Interviewer: The target is a tail assembly chaperone from unclassified Caudoviricetes: MPKHTLAKEFSFEDQKITEINLDLDSLTGRDISEVKRQWAAEGNFSPMPSTDVDFCAMLAAKASNLPIELIQALPAKEYTKIAQAVSNFFERIGLKVADPSKEVRSAALNLARARTYTPIPYWMTMPLVELIDFLSDIQEAERKKPK

The starting minibinder is: SNPYAQYFPEPQDAANFAIYKPVADRYIRRGRRLRRDFDAADPDDRREMRRLYRRARRLIRRLISFLEQFRSFWLSAGQPENAEELRREIARLR

Predicted complex (target, then binder):
């Protein structure tokens, strides 16, 4: 679990904070969808949300199980570093794309159709890293099928 | 020392709760301030009333988002009764 250690102890509402635990590997397609909805409702738009600092910061709040209000109160350098960690995670798992929420929903649909008795909500609650691994396994199996 | 440590088996959950609680208290204060501003406003001042309604919509949206996060925290902390209470509060706000 990646740990982000703050350069200086940070005080938030009389609480002393020295580190933020980003469990990025626990993020799910539902998390992306919820953040996209909330982020868009605030009037935000980006052609590539996975590089948007504010979008990534909202996902960091989910990954750390901390309120977004704490993340938004951090010094700008820390805020940017945390958002960059999320953006780097998207690059690592291949979701640094124009619409990561759509890509995850498309993957969930394909897996639901390929695995006939497993509904889309199951795939949408799966950690993204596991979902991507399953998708890769299915694609590999389809390549090897006789014609 | 964390004053909530006795209520959470996992130390990280107590630490996270210590951050969620003052944010919840801040939302309560903001709601009370907004109510006072509505009570003081001239209902015939259309510009002021539009500003207050926009402010209320933003506050309610942010509060629902916060409560959804807080509900998820209670679930992750193994306290589903608290999470259910927040689900009911979210439903009332929508």
């Amino acid at each position: 679990m990646p740990k982000h250690t703050l350069a200086k102890e940070f005080s938030f509402e009389d609480q002393k904070i020295t580190e933020i635990n980003l469990d990025l590997d626990s993020l799910t397609g539902r998390d992306i969808s919820e953040v996209k909805r909330q982020w868009a409702a605030e009037g935000n738009f980006s052609p590539m949300p996975s590089t948007d600092v504010d979008f990534c910061a909202m996902l960091a709040a989910k990954a750390s199980n901390l309120p977004i209000e704490l993340i938004q109160a951090l010094p700008a350098k820390e805020y940017t570093k945390i958002a960059q960690a999320v953006s780097n995670f998207f690059e690592r798992i291949g979701l640094k794309v124009a619409d990561p929420s759509k890509e995850v929903r498309s993957a969930a649909l394909n897996l639901a159709r390929a695995r006939t008795y497993t509904p889309i909500p199951y795939w949408m609650t799966m950690p993204l890293v596991e979902l991507i691994d399953f998708l890769s396994d299915i694609q590999e199996a389809e390549r090897k099928k006789p014609k | 020392s964390n004053p909530y440590a006795q209520y959470f088996p996992e130390p990280q959950d107590a630490a996270n709760f210590a951050i969620y609680k003052p944010v919840a208290d801040r939302y309560i204060r903001r709601g009370r301030r907004l109510r006072r501003d509505f009570d003081a406003a001239d209902p015939d001042d259309r510009r002021e009333m539009r500003r207050l309604y926009r402010r209320a919509r933003r506050l309610i949206r942010r509060l629902i988002s916060f409560l959804e996060q807080f509900r998820s925290f209670w679930l992750s902390a193994g306290q589903p009764e608290n999470a259910e209470e927040l689900r009911r509060e979210i439903a009332r706000l929508r």

Designer: Every structure and binding outcome here is computed rather than measured.

Interviewer: Is the predicted effect of E68L on affinity positive, negative, or null?

Designer: About null, so E68 stays. On the binder's second helix, it forms a salt bridge with target R37 and a hydrogen bond with Q38. Leucine only grazes Q38, suggesting those polar contacts add little overall.

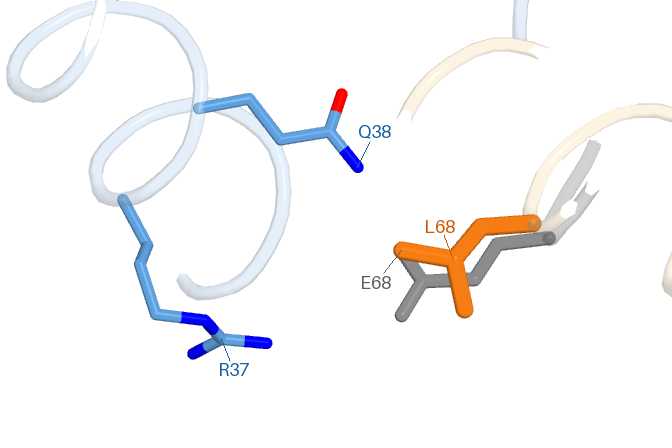
E68L beside target R37 and Q38, with the old side chain gray, the new one orange and target residues blue. The close-ups each come from a single predicted structure, whose polar contacts are dashed; the discussion ignores those that don't recur across predictions.

Interviewer: How would you characterise the effect of I19Q?

Designer: Very unfavourable: predicted binding suffers badly. I19, on the first helix, nestles against target F12, I17, P67 and L70. With glutamine, no reliable pose emerges, probably because a polar amide suits this hydrophobic patch poorly.

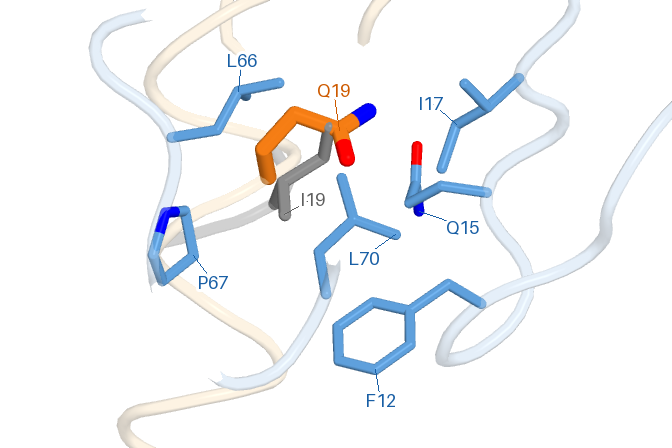
I19Q laid onto the earlier pose, near target F12, I17, P67 and L70.

Interviewer: Is V23H/F66Y likely to strengthen binding?

Designer: No, it probably weakens it greatly. Binder V23 rests against target F12, P67 and E69, and binder F66 against P67. Both replacements add bulk and polarity, and either could explain why the pose becomes uncertain.

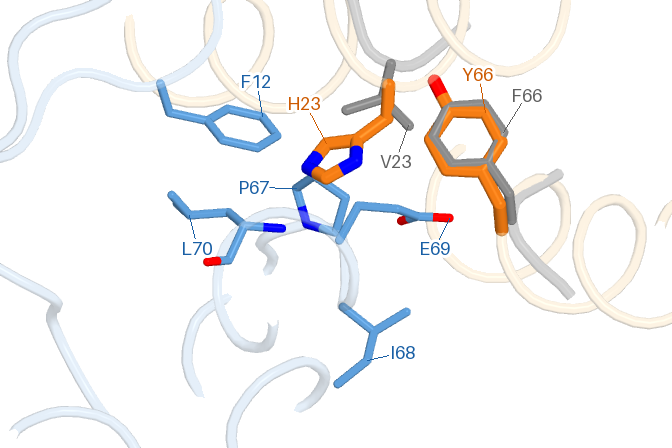
V23H/F66Y laid onto the earlier pose, near target F12, P67 and E69.

Interviewer: What does S65R do to affinity?

Designer: The predicted effect is strongly positive. On the second helix, serine hydrogen-bonds to target Q38. Arginine lies against Q38 and I68 and forms salt bridges with E42 and E69. Its reach and charge apparently suit that acidic pair, although binder V23 loses contact with target P67. This becomes the best design so far.

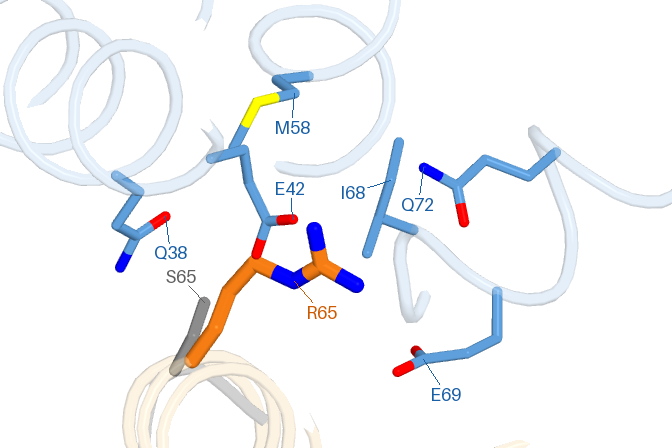
S65R with target Q38, E42, I68 and E69.

Interviewer: On that background, how would you characterise I19F?

Designer: Very unfavourable for modelled binding. Isoleucine fits among target F12, Q15, I17, L66, P67 and L70, while the variant cannot be placed confidently. Phenylalanine is hydrophobic too, so shape seems to matter as well.

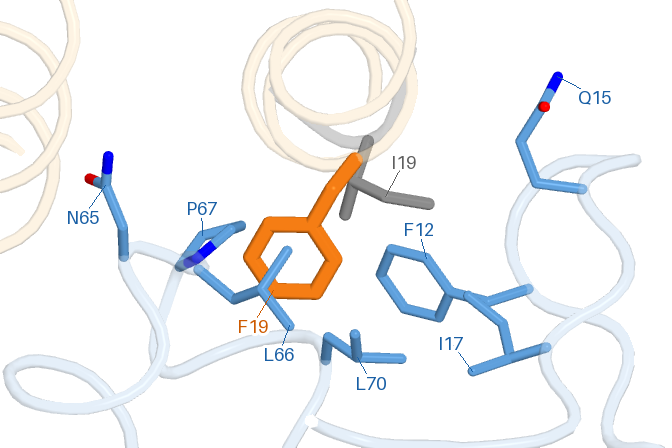
I19F laid onto the earlier pose, near target F12, I17, L66 and L70.

Interviewer: Is A18S/V23Q likely to strengthen binding?

Designer: No, it probably weakens it sharply, leaving no dependable pose. Binder A18 touches target Q15, and V23 touches target F12 and E69. Both small nonpolar side chains become polar, but this variant cannot separate their effects.

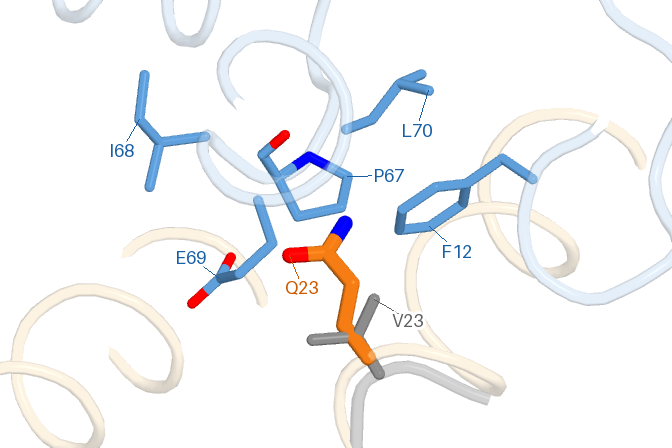
V23Q laid onto the earlier pose, near target F12, P67 and E69.

Interviewer: Is E68T positive, negative, or null?

Designer: Essentially null in the prediction, so it isn't kept. Threonine gives up the bonds to target R37 and Q38 and merely brushes E34 and Q38. Binder R94 also stops sitting near the like-charged R37, which may offset the loss.

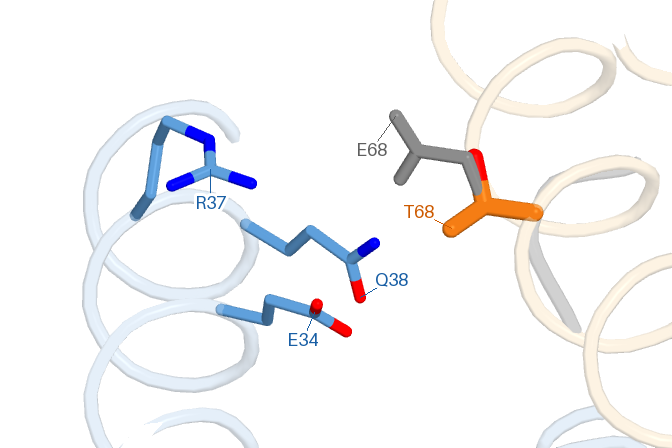
E68T with target E34, R37 and Q38.

Interviewer: Characterise the effect of F73Y.

Designer: Very unfavourable: predicted binding falls steeply. F73, on the second helix, leans on target N65, and tyrosine leaves the pose unresolved. Its hydroxyl may be hard to accommodate, but that contact hardly explains so large a loss.

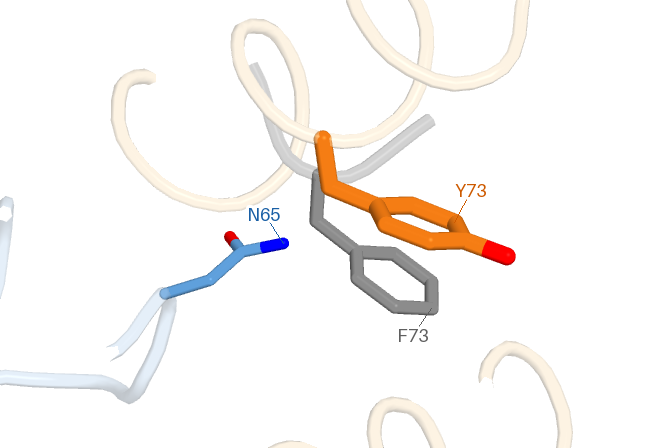
F73Y laid onto the earlier pose, near target N65.

Interviewer: Is Y20W likely to strengthen binding?

Designer: Yes, likely, and it is carried forward. On the first helix, tryptophan keeps tyrosine's hydrogen bond to the target's N65 backbone and its packing against N65, L66 and P67, but loses the bond to N65's side chain. The larger ring may reseat the binder: N16 gains a hydrogen bond to the target's S64 backbone, Q69 gains one to target Q38, and V23 regains target P67. Meanwhile, binder Y27 loses packing against target E69, and R61 loses its hold on target A41 and E42.

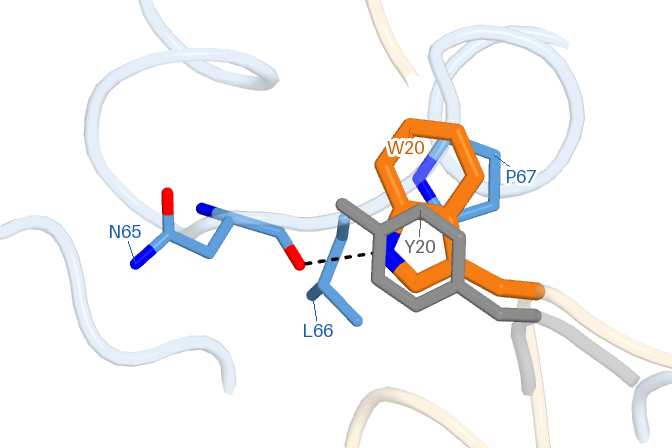
Y20W with target N65, L66 and P67.

Interviewer: What is the effect of V23Q alone?

Designer: Strongly negative for predicted affinity. Valine sits against target F12, P67 and E69, whereas glutamine yields no convincing pose. On this background it does the damage without A18S, suggesting the site prefers something compact and nonpolar.

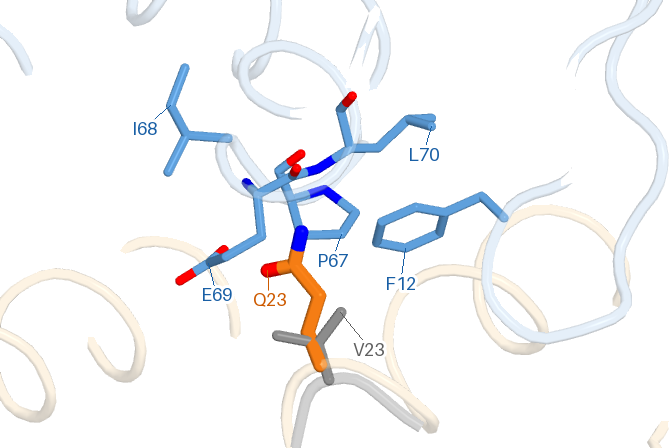
V23Q laid onto the earlier pose, near target F12, P67 and E69.

Interviewer: How would you characterise V23K/E68Y?

Designer: Very unfavourable for computed binding, with no trustworthy pose. Tyrosine removes the charge that pairs with target R37, while lysine puts a long, charged chain where valine meets target F12 and P67. Earlier variants make me suspect V23K, despite target E69 nearby, but neither edit is isolated.

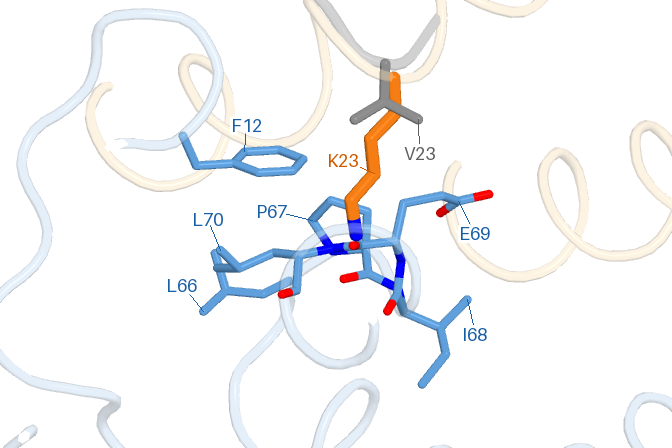
V23K laid onto the earlier pose, near target F12, P67 and E69.

Interviewer: Is R61K likely to strengthen binding?

Designer: No, probably neutral, so R61 stays. From the second helix, arginine only skims target A41, and lysine skims A41 and E42. Binder F73 regains contact with target N65, but swapping positive side chains at this fringe seems to matter little.

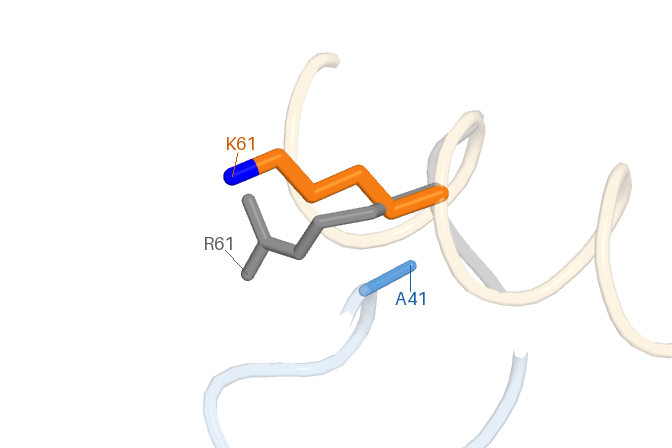
R61K with target A41.

Interviewer: Is F66D positive, negative, or null?

Designer: Strongly negative in the prediction, and the pose becomes unreliable. Binder F66 now scarcely reaches target E69, so lost contact explains little. Aspartate might repel E69 or disturb the binder's own packing.

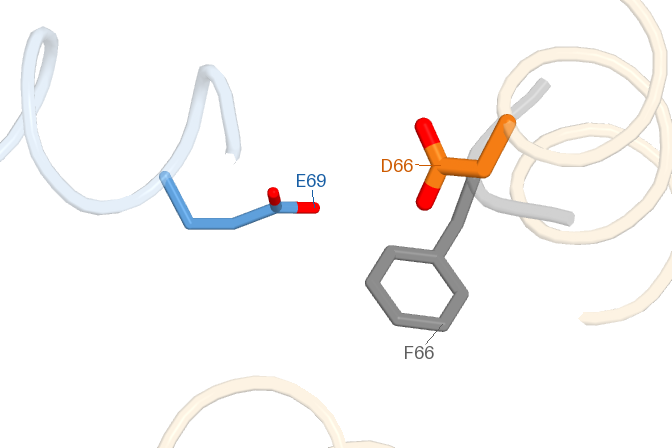
F66D laid onto the earlier pose, near target E69.

Interviewer: Characterise the effect of P22A/L67K.

Designer: Favourable: predicted binding improves, and both edits are kept. Alanine touches target E13 as proline does, and neither residue at binder position 67 contacts the target steadily. Binder R26 gains packing against target F12, and R29 a salt bridge with E13. Removing proline may regularise the first helix, or lysine may suit the second better, but neither earns the credit alone.

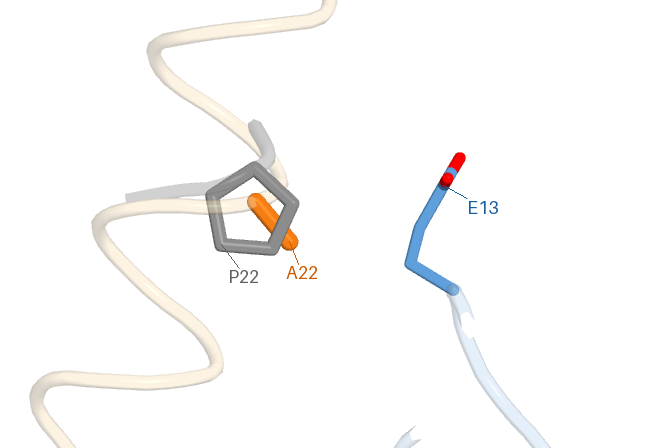
P22A with target E13.

Interviewer: Is W20T/V23Y likely to strengthen binding?

Designer: No, it probably weakens it, and the pose changes. Binder W20 and V23 both sit around target P67. In the variant, threonine meets target F134 instead, while tyrosine lies against D133 and F134, hydrogen-bonding to their backbones and to D137. Shrinking one side chain and enlarging the other plausibly spoils the original fit.

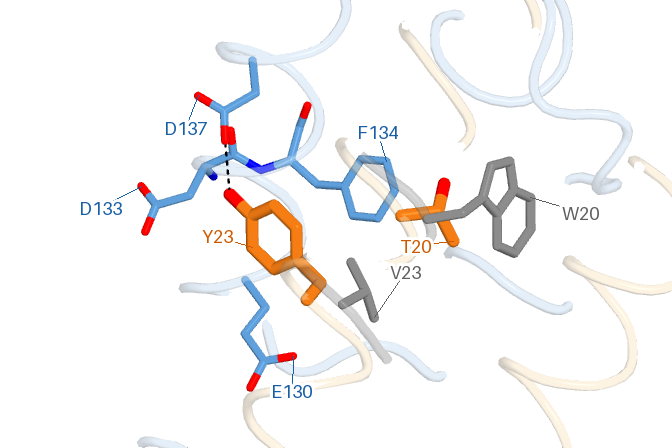
W20T/V23Y with the old binder laid onto the new pose, near target E130, D133, F134 and D137.

Interviewer: Which design comes out best overall?

Designer: The one carrying Y20W/P22A/S65R/L67K, predicted to bind far better than the start, with a confidently modelled interface: SNPYAQYFPEPQDAANFAIWKAVADRYIRRGRRLRRDFDAADPDDRREMRRLYRRARRLIRRLIRFKEQFRSFWLSAGQPENAEELRREIARLR

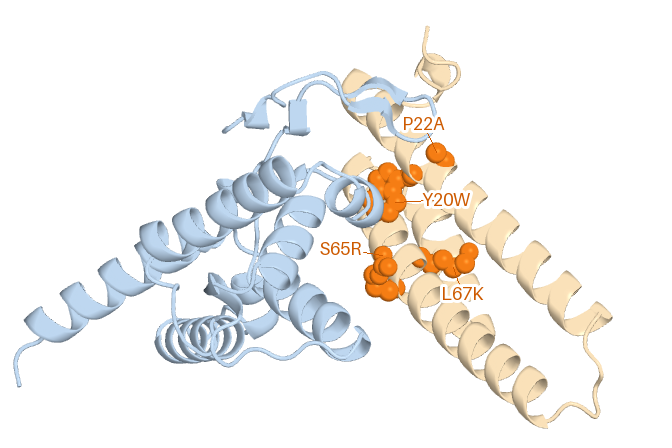
The final complex, with the target pale blue, the binder pale orange and the Y20W/P22A/S65R/L67K side chains as orange spheres.

Interviewer: What does this target want from a binder?

Designer: The predictions favour a closely fitted nonpolar centre on the first helix: I19 and V23 against the target patch around F12 and P67, and a large aromatic, W20, along target N65 to P67. Binder N16 and S76 add hydrogen bonds around N65.

Around that centre, they favour long, positive side chains facing target glutamates, most clearly R65 reaching E42 and E69, with R26 and R29 pairing with E13. Binder A22 and K67 are favoured as a pair, while positions 61 and 68 tolerate the single edits tried.

They argue against polar or bulkier replacements at binder positions 19 and 23, and against F66D or F73Y. Even a residue with little target contact may be costly to change.